# Side-chain preferences of a minibinder against the DNA mimic protein DMP19

This site posed the problem of complementing a surface on which aromatic rings lie among charges of both signs. An arginine-rich stretch near the target's N terminus surrounds a phenylalanine, while a second region mixes tyrosines and a tryptophan with aspartates and a lysine. The target was the DNA mimic protein DMP19 C-terminal domain-containing protein from Betaproteobacteria, possibly represented by a single domain, and the binder was an 84-residue helical miniprotein.

Target sequence: MPCKGGFRGRIEEGKKRREREREHENSAERKYWLALIDRIYKTPEGIGGLSHAEKTYYAVSCLMGEVYNGGFEQYFSNSSGELYGLALDGLFEFGAEKTAGLLAQAKEVLFGDLPVPTDQSGRQKLMPTLGNDSHPAWGKLDVLDKAFYADTDQLTEKCAVYAAHHKLYKDS

Starting binder: MTRDAILRRLRRLSKEYADESGDPELQEMVRDANYESRLIQDGSAAELRDMADYYEELVRARFGPEQQKELLGVLRALREELAK

Folding the sequences together gives this model.
Amino acid sequence: MPCKGGFRGRIEEGKKRREREREHENSAERKYWLALIDRIYKTPEGIGGLSHAEKTYYAVSCLMGEVYNGGFEQYFSNSSGELYGLALDGLFEFGAEKTAGLLAQAKEVLFGDLPVPTDQSGRQKLMPTLGNDSHPAWGKLDVLDKAFYADTDQLTEKCAVYAAHHKLYKDS
Amino acid sequence: MTRDAILRRLRRLSKEYADESGDPELQEMVRDANYESRLIQDGSAAELRDMADYYEELVRARFGPEQQKELLGVLRALREELAK
Repeated sequence: MPCKGGFRGRIEEGKKRREREREHENSAERKYWLALIDRIYKTPEGIGGLSHAEKTYYAVSCLMGEVYNGGFEQYFSNSSGELYGLALDGLFEFGAEKTAGLLAQAKEVLFGDLPVPTDQSGRQKLMPTLGNDSHPAWGKLDVLDKAFYADTDQLTEKCAVYAAHHKLYKDS
Repeated sequence: MTRDAILRRLRRLSKEYADESGDPELQEMVRDANYESRLIQDGSAAELRDMADYYEELVRARFGPEQQKELLGVLRALREELAK
């Protein structure tokens, strides 16, 4: 028998999720995130002005947002990819070792033994050409993306635990 | 071209064209569709045809003529692959 509302139903559930996220616009965590962004982009110190715990929280949160939005391909292709080292270390620090393995495997797929370039254009030059949709790397990333979405480490909860442990924002 | 490669092409071109439009609503609609499309990537032919119907409706309603030509071609390739 047919199930639940099909692809359009999936889209409608996504709209409900976004409405719930907007309802959290005044949450302590959301306010903290916006303040981090301001410090990074509006002060001369940039990310260098953040504490270790703040950098770790920021790097892992960027990873989560990018991979959920467009997969590991998007993460490494966007400016977020420069945070790879901080994100990897942060996942271990959170105790999210399966997720750290996924990130490391995605790096191996795209860059092999080479270090991840710190500049965006350098990363894009080493990645398979986006127009070559049949490149085997993309199939490998698809597998890793789905594993990330399954979230067996419960990364969202671990991120909240980390924030509470370091008192990054009130009610953490 | 494999099913996965065709799906990847659909998502990539849809995002590229939505970004070129500068239309935040279209960008959001494509982002949401691409996210859900990725989650059902290894789903049944019936699920993927249902997804293709949604994309086709979006493409015909919101994209320009040259973009429609390209995206509808990708959707046709997908439907042909699903019919095997």

All structures and outcomes described here were computed, and none was measured experimentally.

Initially, binder helix 1 faced target Asp133, Trp138 and Asp142. Helix 2 ran past target Tyr68 and Tyr149 and, together with helix 3, surrounded target Phe7. Each mutant was made from, and compared with, the best design so far. Edits always refer to the binder.

## The end of helix 2 and the adjoining loop

L39V, in helix 2, was predicted to be deleterious. Leu39 had rested against target Tyr149, whereas valine only grazed target Arg10. Binder Ser37 also lost contact with target Phe7, although binder Arg38 gained a hydrogen bond to the backbone of target Asn69. Valine was probably too short to reach the tyrosine ring.

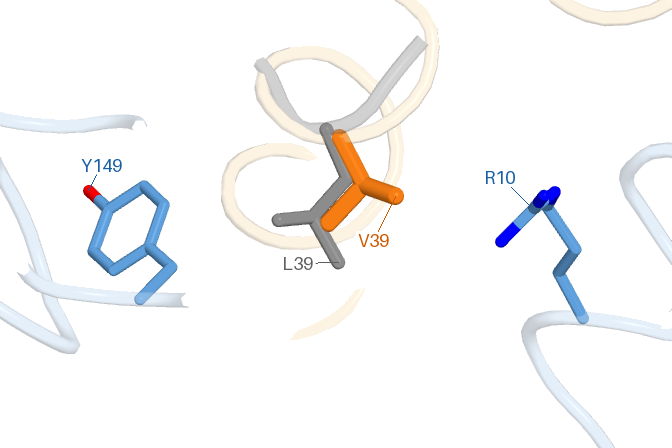
L39V near target Arg10 and Tyr149, with the old side chain in gray, the new one in orange and target residues in blue. Only one of the repeated predictions is pictured each time, with dashes for its possible hydrogen bonds; the discussion ignores those that don't recur across predictions.

The I40L+D42E mutant was expected to be a much weaker binder. Ile40 had lain against target Phe7 and Arg10, and Asp42, in the following loop, had formed a salt bridge with target Lys146. The mutant could not be placed reliably on the target. Both edits preserved chemical character, suggesting that branching or reach mattered at one or both positions.

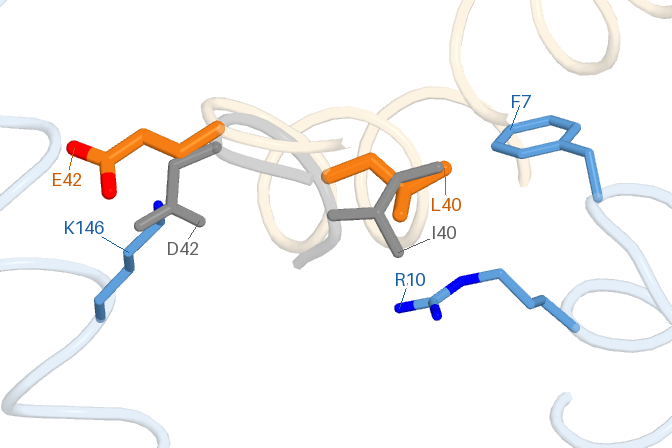
I40L+D42E with target Phe7, Arg10 and Lys146.

A5E+L39V was computed to be unfavorable, and its binding mode was uncertain. Ala5, in helix 1, had only brushed target Asp133 and Ser134. The shortening of Leu39, already deleterious alone, may have contributed by again removing the contact with target Tyr149.

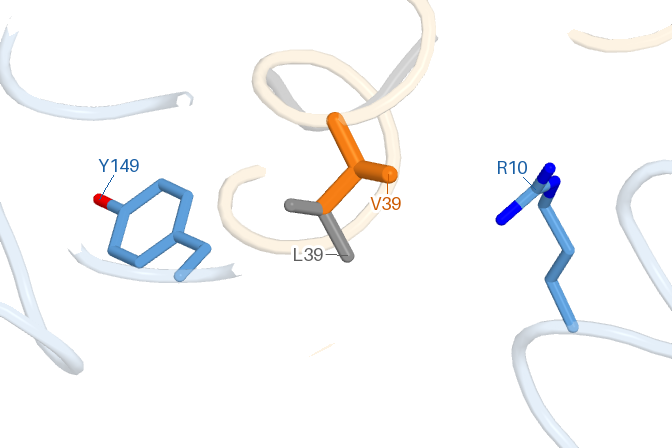
The L39V edit of this mutant, with target Arg10 and Tyr149.

## Helix 1 and the target's Asp133 loop

On its own, A5E was predicted to be deleterious. Glutamate reached further than alanine, contacting target Asp133 and Ser134 and hydrogen bonding to the serine, while binder Asp32 gained packing against target Arg18. The cost of placing a carboxylate beside Asp133 may have outweighed these additions.

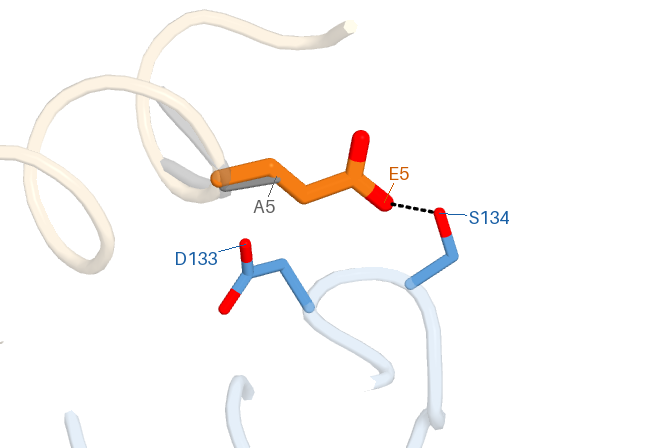
A5E beside target Asp133 and Ser134.

## The surface around target Phe7

A33D+E57D gave what was expected to be a far weaker binder, with no dependable docked arrangement. Ala33, in helix 2, had lightly touched target Phe7 and Ile11, and Glu57, in helix 3, had paired with target Arg8. A charge beside those nonpolar groups could have been costly, as could a shorter reach toward the arginine, but the two effects were not separated.

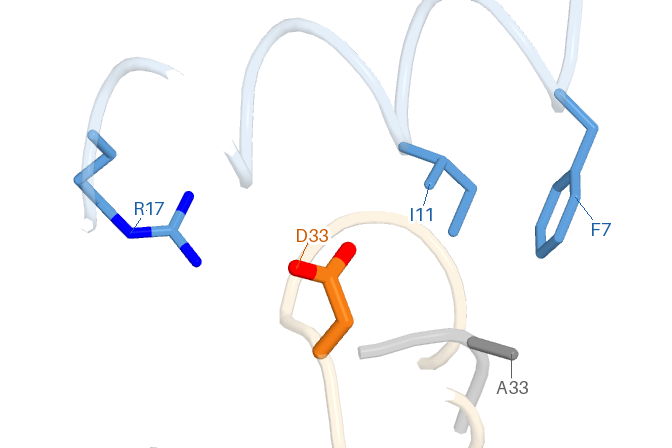
A33D near target Phe7, Ile11 and Arg17, with the mutant superimposed on the earlier design's pose.

The helix 3 edit Y54K was computed to be highly unfavorable. Tyr54 had covered parts of target Phe7, Arg8 and Ile11, and with lysine the binder's position became uncertain. This single edit suggested that a broad ring suited the patch much better than a flexible cation next to an arginine.

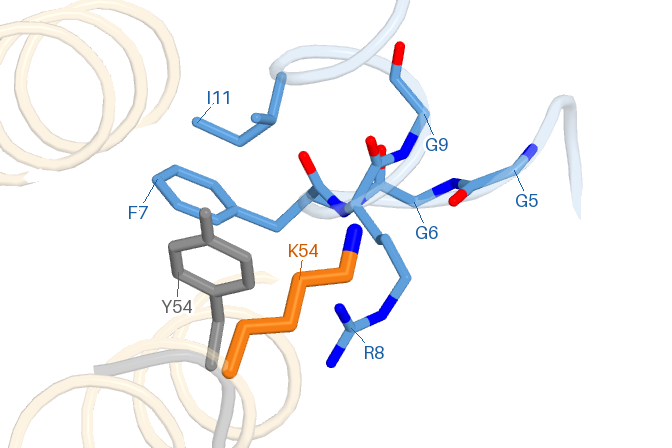
Y54K, overlaid on the earlier design's pose, with target Phe7, Arg8, Ile11 and neighboring glycines.

## The acidic face and its neighboring residues

R9H+K15Y, both in helix 1, was predicted to be strongly deleterious. Arg9 had formed a salt bridge with target Asp133, while Lys15 had made marginal contact with target Gln74. No reliable complex emerged. Histidine is shorter than arginine and mostly uncharged, so a lost ion pair was one plausible cause, and the bulk of the tyrosine another.

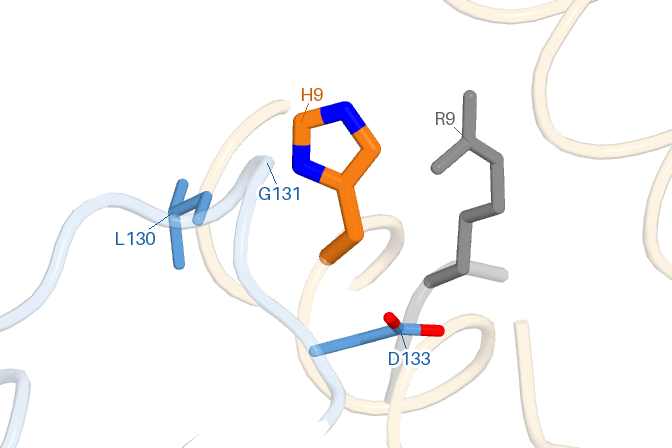
The R9H edit with target Leu130, Gly131 and Asp133.

With R38L, in helix 2, the design was expected to be a much stronger binder. Arg38 had contacted target Gly70 and Tyr149. Leucine kept the tyrosine contact and settled against target Asp142, Asp145 and Lys146. In helix 1, binder Arg12 gained packing on target Trp138, and binder Lys15 gained hydrogen bonds to target Asn69 and Gln74. Despite its charged surroundings, this spot apparently suited a compact nonpolar group, which could lie against the ring and the carbon portions of nearby side chains. R38L was carried forward.

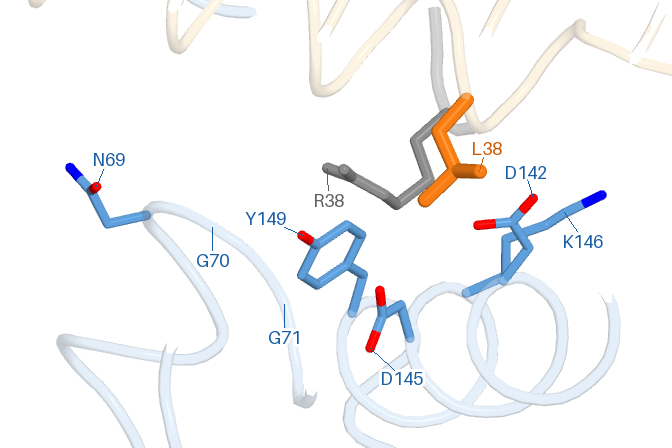
R38L among target Asn69, Gly70, Asp142, Asp145, Lys146 and Tyr149.

R12K+R31K was computed to be very unfavorable. Lys12 retained the arginine's salt bridge with target Glu73 and contact with Leu130, but lost the Asp133 salt bridge, the hydrogen bond to the Leu130 backbone and the packing on Trp138. In helix 2, Lys31 still touched target Asn69 and no longer lay near the like charge of target Arg18. The losses pointed to position 12, where arginine's flat guanidinium offered more than charge, although neither edit was tested alone.

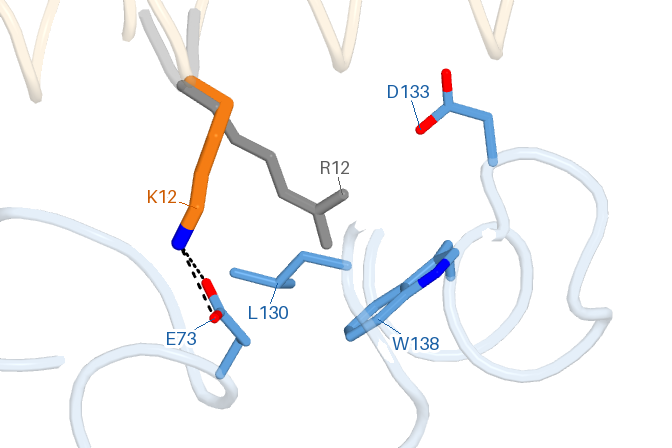
The R12K edit with target Glu73, Leu130, Asp133 and Trp138.

A5Q+G64P was predicted to be beneficial. Gln5 touched target Asp133, as alanine did in the best design so far, without the charge of the earlier glutamate. Loop position 64 had no persistent target contact before or after. Binder Arg8 lost its hydrogen bond to the target Asp133 backbone, and binder Arg12 lost its salt bridges with target Glu73 and Asp133, so the contacts did not explain the gain. Proline may have stiffened the loop. Both edits were retained.

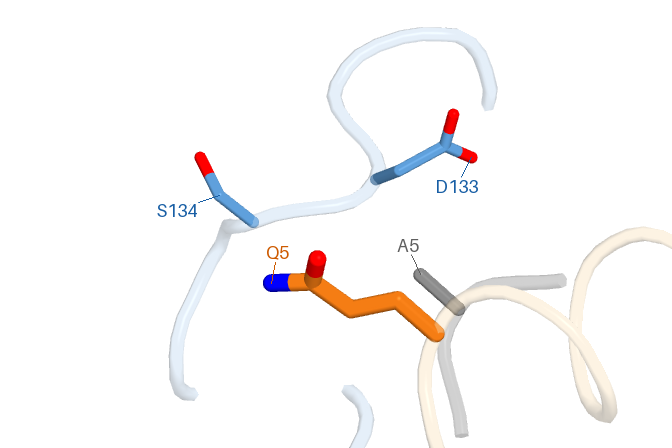
The A5Q edit beside target Asp133 and Ser134.

## Polar contacts across the three helices

A large unfavorable effect was computed for E36A, in helix 2. Glu36 had lain along target Phe7, Arg10 and Ile11 while forming a salt bridge with Arg10. Alanine still touched Phe7 and Arg10 but gave up the ion pair and the Ile11 contact. Binder Leu39 also left target Tyr149, and a new salt bridge between binder Glu28 and target Arg18 did not compensate. Glutamate seemed to supply both useful length and the complementary charge.

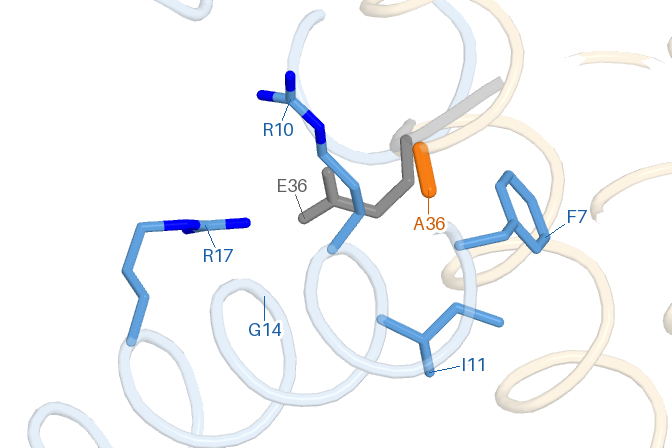
E36A with target Phe7, Arg10, Ile11, Gly14 and Arg17.

The K15R+S37N mutant was expected to be a weaker binder. Arg15 kept the lysine's hydrogen bond to target Gln74 and added a salt bridge with target Glu73, but lost both packing and hydrogen bonding with target Asn69. Asn37 only skimmed target Phe7, against which serine had fitted. Either larger side chain may have disturbed the local fit.

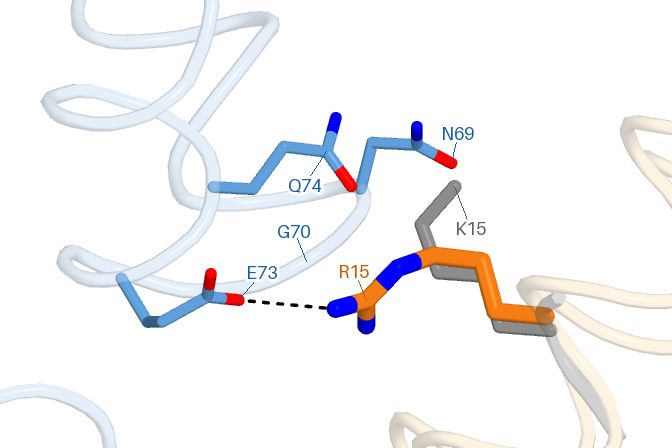
The K15R edit with target Asn69, Gly70, Glu73 and Gln74.

R11K+D50I was predicted to be markedly deleterious. In helix 1, the salt bridge from Arg11 to target Asp142 dwindled to a glancing contact with lysine. In helix 3, isoleucine touched target Arg8 but could not reproduce the hydrogen bond from Asp50 to the target Phe7 backbone. Contacts with target Asp133 shifted from binder Met1 and Gln5 toward binder Arg8, Arg9 and Arg12, and Arg12 left target Trp138. Either lost polar anchor could have accounted for the decline.

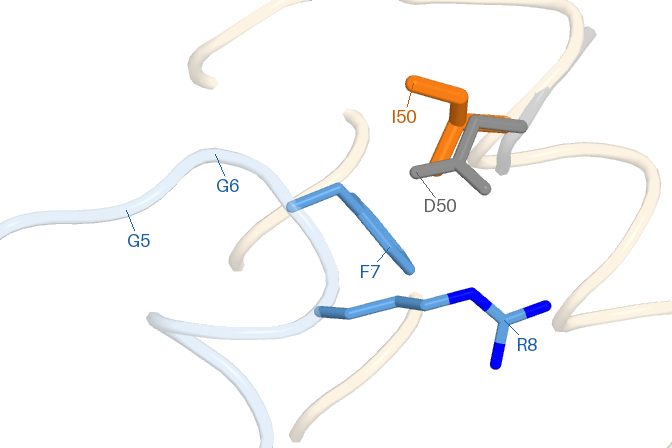
The D50I edit with target Gly5, Gly6, Phe7 and Arg8.

## Target Tyr68 and Tyr149

L7M+Y35I was computed to be favorable, and both edits were kept. Position 7, in helix 1, made no lasting target contact with either side chain. In helix 2, Ile35 touched target Tyr68 and Tyr149 just as tyrosine had, while binder Gln5 lost contact with target Asp133. A ring was therefore dispensable at position 35, but the contacts did not reveal the source of the improvement.

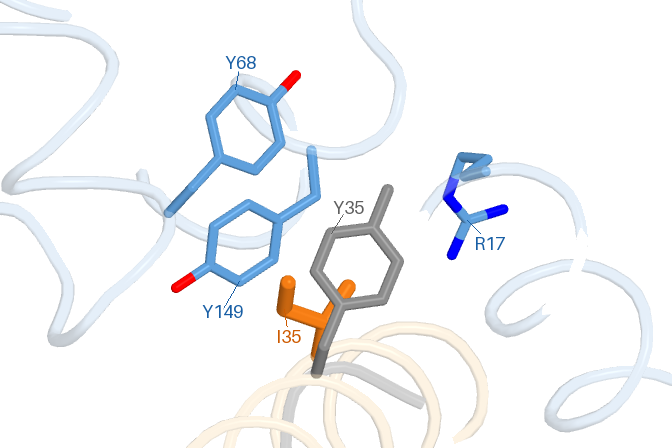
The Y35I edit with target Arg17, Tyr68 and Tyr149.

T2R+I35R was expected to yield a far weaker binder. Position 2, at the N terminus, had no stable target contact in either form. Arg35 still touched target Tyr149 but lost Tyr68 and brought a positive charge close to target Arg17. Binder Asp42 also lost its salt bridge with target Lys146, while helix 1 added contacts with target Asp133 and Ser134. Repulsion and poorer packing at position 35 were the likelier causes, though that edit was not isolated.

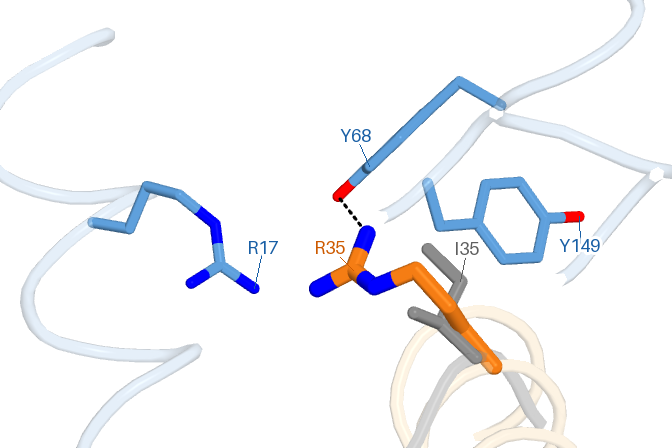
The I35R edit with target Arg17, Tyr68 and Tyr149.

## The resulting complex

The best design overall carried A5Q+L7M+Y35I+R38L+G64P. It was expected to be a much stronger binder than the starting design, and its interface was modelled with confidence.

Final binder: MTRDQIMRRLRRLSKEYADESGDPELQEMVRDANIESLLIQDGSAAELRDMADYYEELVRARFPPEQQKELLGVLRALREELAK

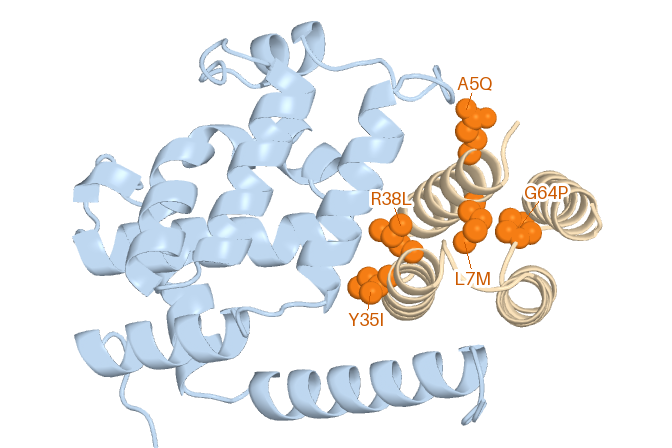
The whole final complex, with the target in pale blue, the binder in pale orange and side chains that differ from the start as orange spheres.

## What the predictions favored

Around target Tyr68 and Tyr149, the predictions favored nonpolar binder side chains: leucine at 38, leucine rather than valine at 39 and, less certainly, isoleucine at 35. Around target Phe7, they favored a tyrosine ring at binder position 54 and a glutamate at 36 able to reach target Arg10. Paired edits gave more tentative support to binder Ala33, Ser37 and Ile40 near Phe7, and to binder Asp42, Asp50 and Glu57 as partners for target Lys146, the Phe7 backbone and Arg8, respectively.

In helix 1, the preferred design kept arginines at 8, 9, 11 and 12, facing target Leu130, Asp133, Trp138 and Asp142, and a lysine at 15 for target Asn69 and Gln74. The predictions argued against placing like charges together, as with an acid at binder position 5 or a base at 54 and probably 35. They also cautioned against assuming that similar side chains were interchangeable, or that an added hydrogen bond or salt bridge would by itself improve a design.